# Mutational analysis of a nanobody designed against tautomerase YrdN

The target was the tautomerase YrdN from Pseudomonadota.

Target sequence: MPLLHFHMLEGRTDTEIKTLLDAAHEAMLEAFEVPRGDRYQLVSEYKPSRMIVEDTGLGIPRTEKVVVVQMFSRPRGEEKTALFYKLLTEYLEKECGISSSDVMVSVVENEDAHWSFGLGRAQFLTGELGGK

The binder was a 119-residue nanobody (VHH).

Starting sequence: EVQLVESGGGLVQPGGSLTLSCAASGSILRFSLMAWYRQAPGKKRELVAGIYRRGVTIYMDSVKGRFTISRDNAKNSVYLQMNSLRAEDTAVYYCAARLITYDEVPYYWGQGTLVTVSS

Co-folded model of the target and the binder:
């Protein structure tokens, strides 16, 4: 059940943002093998002075299309997470024209107890989610 | 109902080639992944190659450059071209399809086709 927060510069239309979110959702579903209804996506837009993304000297050119993806998830393992980076960048390039050089991802792992989808319950602990 | 039928297995000499085919009972575009797995005696079933719905392919390391997965959407078929075959490639090969629905991620499997690489 990943929660994705997309950070981007202002300027995209609602249609462009929808296309981006749809492509990212497909990459997430395919990499992590989760149902299509596991969709939790937030978008924040910034003026250029409020979004600074450099490259730590790695030689990764950024443009105005830069997107930083923050992901909160229970552990998914190194292999599936690497697959997510691959599919995400492939799909954002194909569907949105966003170069892999403009996509940065950072993952924060948490546990079953750290999720409440509503109703004041931790659905992974009640057994409402997580295998059945 | 999803049915997957593999064909093209057989006996081949080292260095030889085979093409495996997997025919689906309906459109393969509905699946998030079409893949080939293999299982040798006494070993766990392992992913060999896969093709995602949008065309991205993946391969296990030991088959990269020798095997090619492809599909024909009009024929609802997926293929595995296997070149430069080695004895270690001997296994039963299974076609698999992964569906992603609103609340489930089921896998469907074919019956398997045997590939034997031997002198």
């Amino acid at each position: 059940m990943p929660l994705l927060h997309f950070h981007m510069l202002e300027g995209r239309t609602d249609t462009e943002i929808k296309t981006l979110l749809d492509a990212a959702h497909e990459a997430m579903l395919e990499a992590f093998e989760v149902p299509r209804g596991d969709r939790y996506q937030l978008v924040s837009e910034y003026k250029p002075s409020r979004m600074i993304v450099e490259d730590t000297g790695l030689g990764i050119p950024r443009t105005e299309k830069v997107v930083v993806v923050q992901m909160f998830s229970r552990p998914r393992g190194e292999e599936k997470t690497a697959l997510f980076y691959k599919l995400l960048t492939e799909y954002l390039e194909k569907e949105c024209g966003i170069s892999s050089s403009d996509v940065m991802v950072s993952v924060v792992e948490n546990e079953d107890a750290h999720w409440s989808f509503g109703l004041g319950r931790a659905q992974f602990l009640t057994g409402e989610l997580g295998g059945k | 109902e999803v049915q997957l039928v593999e064909s093209g297995g057989g006996l081949v000499q080292p260095g030889g080639s085979l093409t495996l085919s997997c025919a689906a009972s309906g459109s393969i575009l509905r699946f998030s992944l079409m893949a080939w797995y293999r299982q040798a005696p006494g070993k766990k079933r392992e992913l060999v190659a896969g093709i995602y719905r949008r065309g991205v392919t993946i391969y296990m390391d030991s088959v990269k450059g020798r095997f090619t997965i492809s599909r024909d959407n009009a024929k609802n078929s997926v293929y595995l071209q296997m070149n430069s075959l080695r004895a270690e490639d001997t296994a039963v090969y299974y076609c698999a399809a992964r569906l992603i629905t609103y609340d489930e991620v089921p896998y469907y499997w074919g019956q398997g086709t045997l590939v034997t690489v031997s002198s």

The site on YrdN comprised two helical stretches, A23 to E30 and L83 to E95, and a loop from E33 to G37. It mixed glutamates and a few basic residues with hydrophobic side chains. Residues are numbered sequentially along each chain, not by an antibody scheme. All structures and changes in binding were predicted, not measured. Each design was made from and compared with the best so far, termed the baseline.

## Y102L

The Y102L binder was predicted to bind about as avidly as the baseline. In CDR3, Y102 lay against target G37 and shared a backbone hydrogen bond with it. Leucine lost the packing but kept the bond, suggesting that the main chain mattered more than the ring. Y102 was retained.

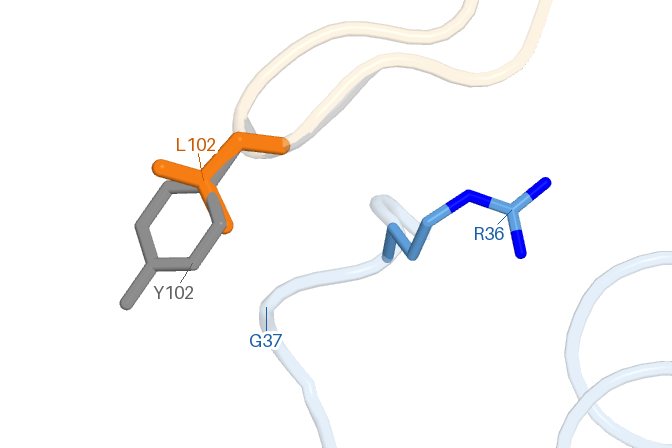
Y102L beside target R36 and G37, with the old side chain in gray, the new one in orange and target residues in blue. Only one of the repeated predictions is pictured each time, with dashes for its possible hydrogen bonds; the text counts only contacts that most of the models share.

## E104D

Predicted affinity fell sharply with E104D. This CDR3 glutamate only grazed target P35, yet shortening it by one methylene left the binder without a reliable placement. So slight a contact did not explain the loss, and E104 was kept.

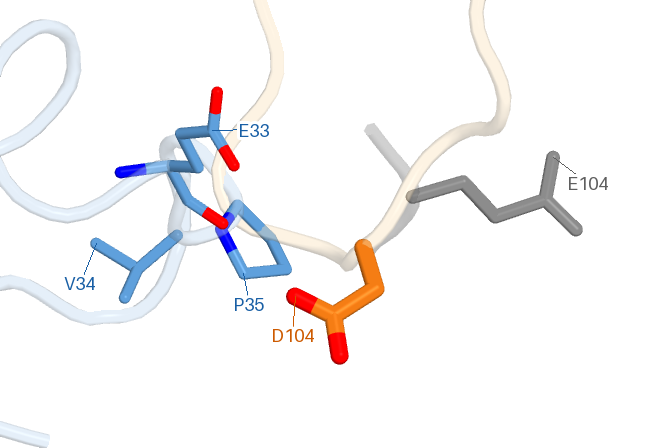
E104D, overlaid on the earlier pose, with target E33, V34 and P35.

## Y52F

The computed affinity of the Y52F variant came out ahead of the baseline. Both rings at this CDR2 position rested against target E30, L83 and L87. Removing the hydroxyl may have suited the two leucines, since a polar group is costly to bury without a partner. Y52F was carried forward.

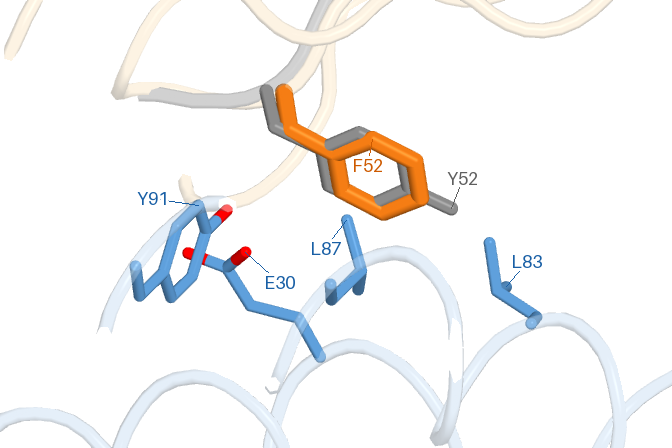
Y52F among target E30, L83, L87 and Y91.

## R98M

With R98M in place, the binder was predicted to underperform the baseline by a wide margin. R98 in CDR3 had packed against target E30 and E33, hydrogen-bonding to the backbone of the first and forming a salt bridge with the second. Methionine could supply neither polar interaction, which may be why no dependable complex emerged. The mutation was set aside.

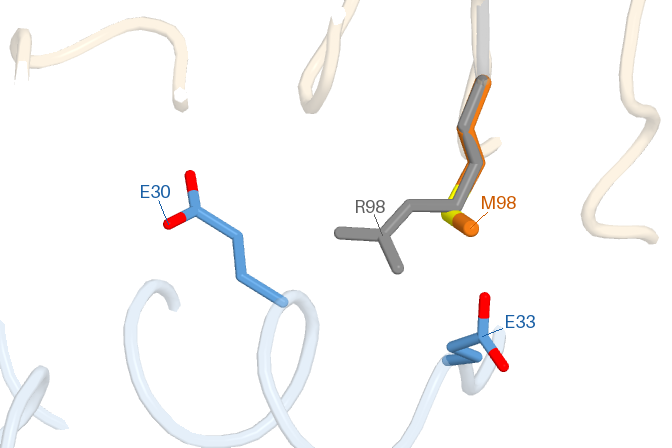
R98M, overlaid on the earlier pose, with target E30 and E33.

## T57W+Y107D

T57W+Y107D was far worse than the baseline in modelled binding. T57 in CDR2 had only brushed target K86, whereas Y107 in CDR3 lay against target E33 and hydrogen-bonded to it. The variant's binding mode was uncertain. Aspartate may have repelled E33, or tryptophan may have been too bulky, but the effects were not separable and neither mutation was kept.

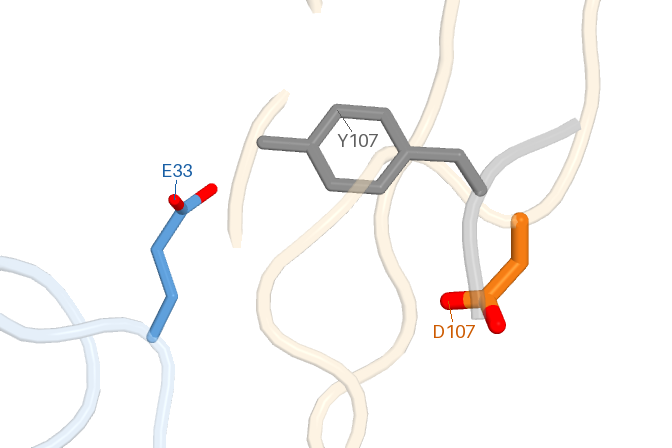
Y107D, from the double mutant overlaid on the earlier pose, with target E33.

## L29S+I58E

Predicted binding was greatly diminished in the L29S+I58E mutant. Binder L29 in CDR1 had no persistent target contact, and I58 in CDR2 made only glancing contact with target L83 and K86. The variant could not be placed reliably, and these sparse contacts did not show which mutation was responsible. Both were dropped.

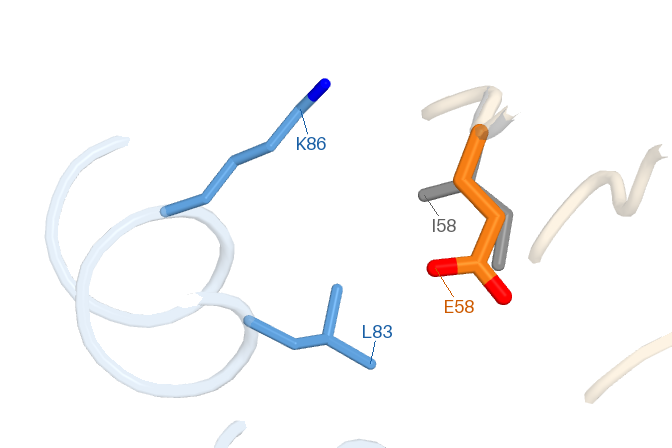
I58E, from the double mutant overlaid on the earlier pose, with target L83 and K86.

## I58E

The binder with I58E alone was expected to bind far less avidly than the baseline. It too lacked a well-defined pose, so I58E was sufficient for the preceding loss, while the effect of L29S remained unknown. A carboxylate near target L83 may have cost more than any attraction to K86 returned. I58 was retained.

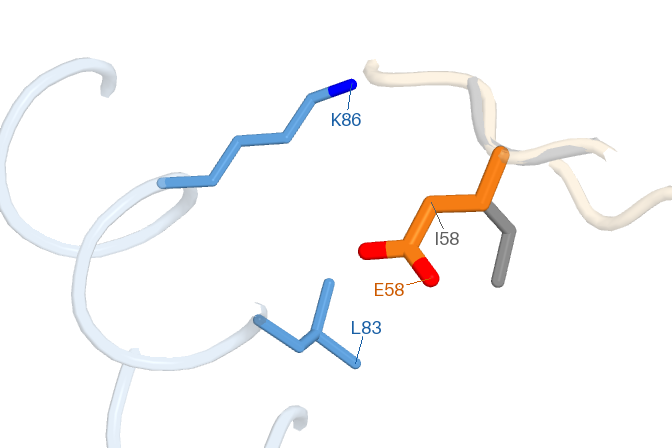
I58E alone, overlaid on the earlier pose, with target L83 and K86.

## F52K

Computed affinity dropped steeply with F52K. The phenyl ring had covered target E30, L83 and L87, while the lysine variant gave no trustworthy complex. Although lysine could in principle pair with E30, a flexible, charged chain was probably a poor substitute against the leucines. F52 stayed.

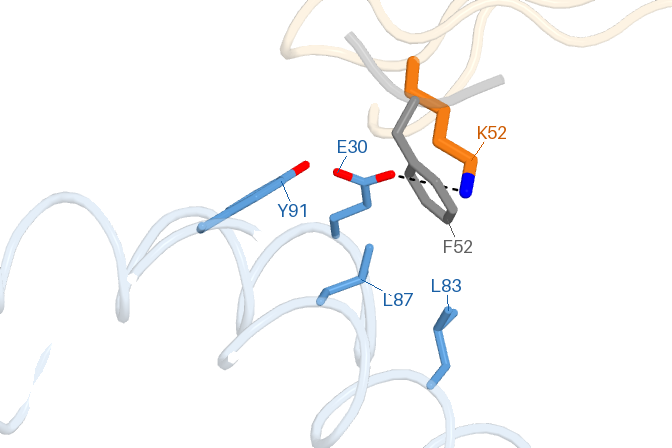
F52K with target E30, L83, L87 and Y91.

## R54W+I100V

The predicted affinity of R54W+I100V came out far behind the baseline. R54 in CDR2 had rested on target E26 and Y91, and I100 in CDR3 on target L29, P35 and R36. The variant had no reliable pose. Losing a positive charge near glutamates or trimming a hydrophobic contact could each have contributed, and neither mutation was adopted.

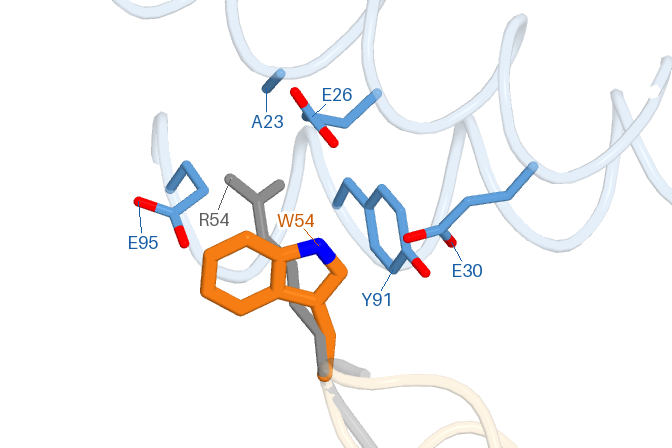
R54W, from the double mutant overlaid on the earlier pose, with target A23, E26, E30, Y91 and E95.

## Y107R

With Y107R, the modelled binder fell far short of the baseline. Arginine might have replaced tyrosine's hydrogen bond and packing on target E33 with a salt bridge, but no convincing complex was obtained. This suggested that the ring's shape mattered and that complementary charge was not enough. Y107 was kept.

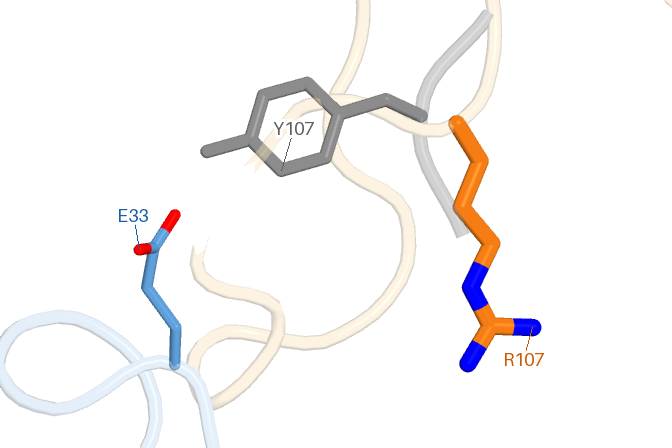
Y107R, overlaid on the earlier pose, with target E33.

## P106T

P106T bettered the baseline in predicted binding. Neither residue at this CDR3 position contacted the target consistently, and binder I100 lost its packing against target R36, so the contacts did not explain the gain. Releasing proline's backbone constraint may have let the loop settle more favorably. P106T joined Y52F in the baseline.

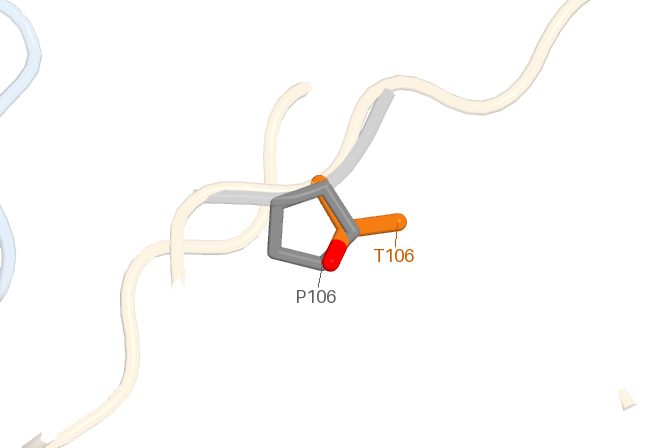
P106T, with no target residue close enough to be drawn.

## F52Y+R54Y

Computed binding was much diminished in the F52Y+R54Y mutant. Position 52 kept its three partners. Where R54 had met target E26 and Y91, Y54 lay against E90, Y91, K94 and E95 and hydrogen-bonded to E95. Binder S32 gained packing on target E30, while binder Y107 lost its packing on target E33.

The new contacts thus did not translate into a better design. F52Y reversed an earlier gain, and removing arginine from an acidic surface may have added to the cost, although R54Y was not examined alone. The baseline was unchanged.

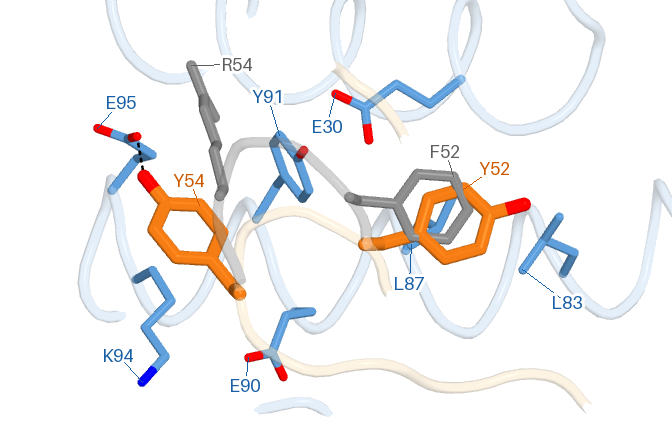
F52Y+R54Y with target E30, L83, L87, E90, Y91, K94 and E95.

## R98W

The R98W binder was predicted to bind far less avidly than the baseline. Its position on the target was unresolved. Like methionine, tryptophan removed the charge that paired with target E33, and its rigid ring may also have fitted poorly beside target E30. It was not adopted.

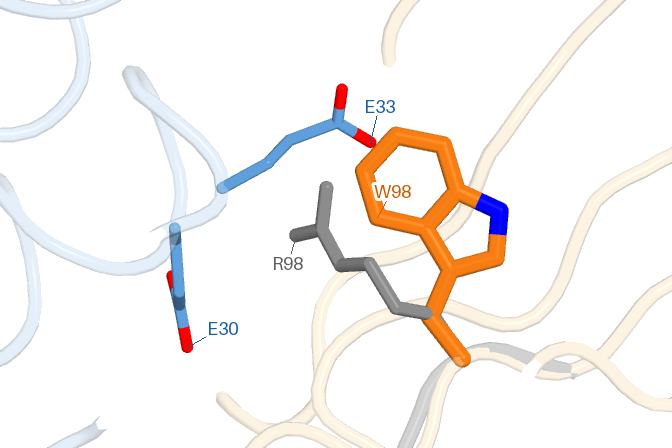
R98W, overlaid on the earlier pose, with target E30 and E33.

## I58D+R98P

Modelled affinity went down sharply with I58D+R98P. No reliable complex was found, and either mutation was a plausible cause. Aspartate put an acid near target L83, as I58E had, while proline constrained CDR3 and removed arginine's bonds to target E30 and E33. Both were discarded.

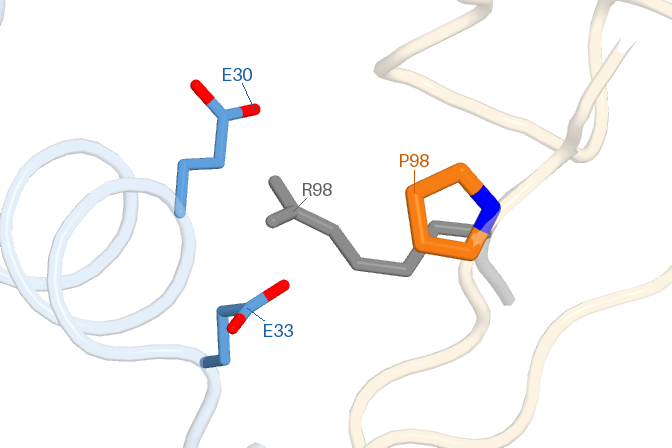
R98P, from the double mutant overlaid on the earlier pose, with target E30 and E33.

## L33K+R98M

The predicted affinity of L33K+R98M came out ahead of the baseline. Binder L33 in CDR1 had made no lasting target contact, but K33 formed a salt bridge with target E33. M98 still packed against that glutamate, while giving up arginine's salt bridge and its contacts with target E30.

Because R98M alone had fared badly, lysine probably compensated by supplying the charge from another loop. However, L33K was not tested alone, and the baseline had since acquired P106T. Both mutations were carried forward.

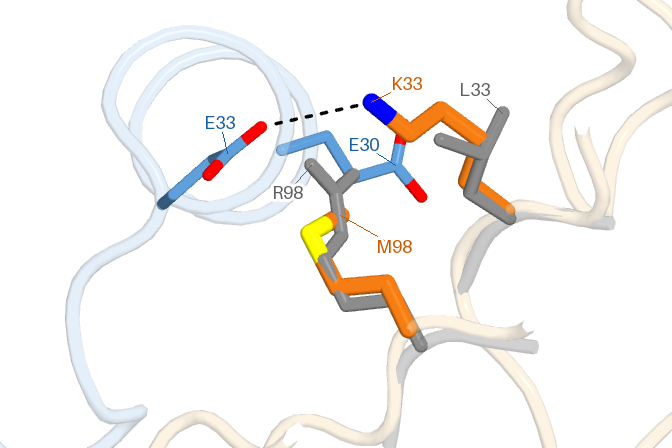
L33K+R98M with target E30 and E33.

## F52Y+M98Q

With F52Y+M98Q, the binder was expected to underperform the baseline. Y52 kept the ring's contacts with target E30, L83 and L87, but Q98 only skimmed target E33, where methionine had packed. The restored hydroxyl, the looser contact or both could have been responsible. Neither mutation was kept.

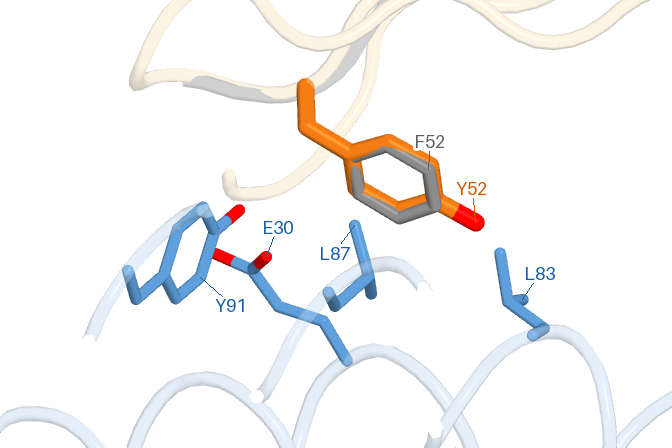
F52Y with target E30, L83, L87 and Y91.

## F52W

F52W was worse than the baseline in computed binding. Tryptophan still met target E30, L83 and L87, and binder S32 and V56 gained packing on target E30 and K86, respectively. These contacts did not account for the decline, though the larger ring may have fitted less comfortably. F52 was retained.

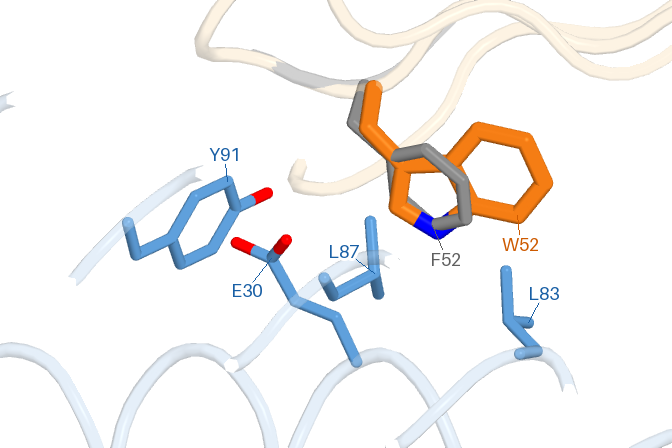
F52W with target E30, L83, L87 and Y91.

## L33K+Y52F+R98M+P106T

The best design overall carried L33K+Y52F+R98M+P106T. It was predicted to bind far better than the starting nanobody, and its interface was modelled with confidence.

Final sequence: EVQLVESGGGLVQPGGSLTLSCAASGSILRFSKMAWYRQAPGKKRELVAGIFRRGVTIYMDSVKGRFTISRDNAKNSVYLQMNSLRAEDTAVYYCAAMLITYDEVTYYWGQGTLVTVSS

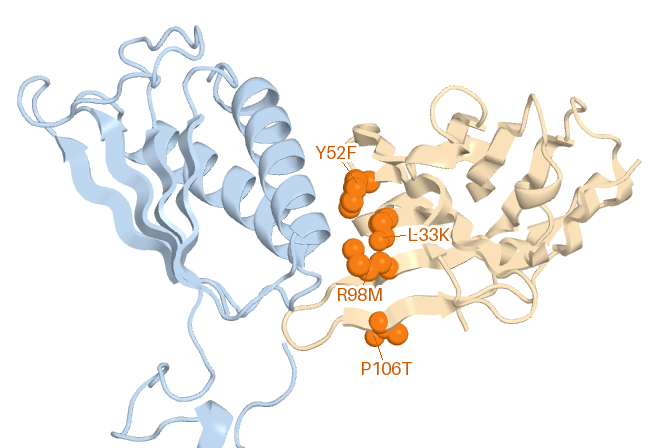
The final complex, with the target in pale blue, the binder in pale orange and the side chains that differ from the start as orange spheres.

## What the predictions favored against YrdN

On the target helices, the predictions favored phenylalanine at binder position 52 over tyrosine, tryptophan or lysine, consistent with a compact, nonpolar ring suiting target L83 and L87. Binder R54, V56 and I58 completed this face, meeting target E26 and Y91, L87 and E90, and K86, respectively.

At target E33, they favored a positive partner with packing around it. The best arrangement used binder K33 for the salt bridge, M98 and V105 for packing, and Y107 for a ring contact and hydrogen bond. Nearby, hydrophobic binder I100 covered target L29 and P35, and binder T101 and Y102 formed backbone bonds with target R36 and G37. Position 102 tolerated leucine, and threonine was preferred to proline at 106.

The predictions argued against removing R98 without another partner for target E33, placing an acid at binder position 58, replacing Y107 with a charged residue, or shortening E104. Aromatic residues at position 54 also fared poorly, although they were seen only alongside other mutations.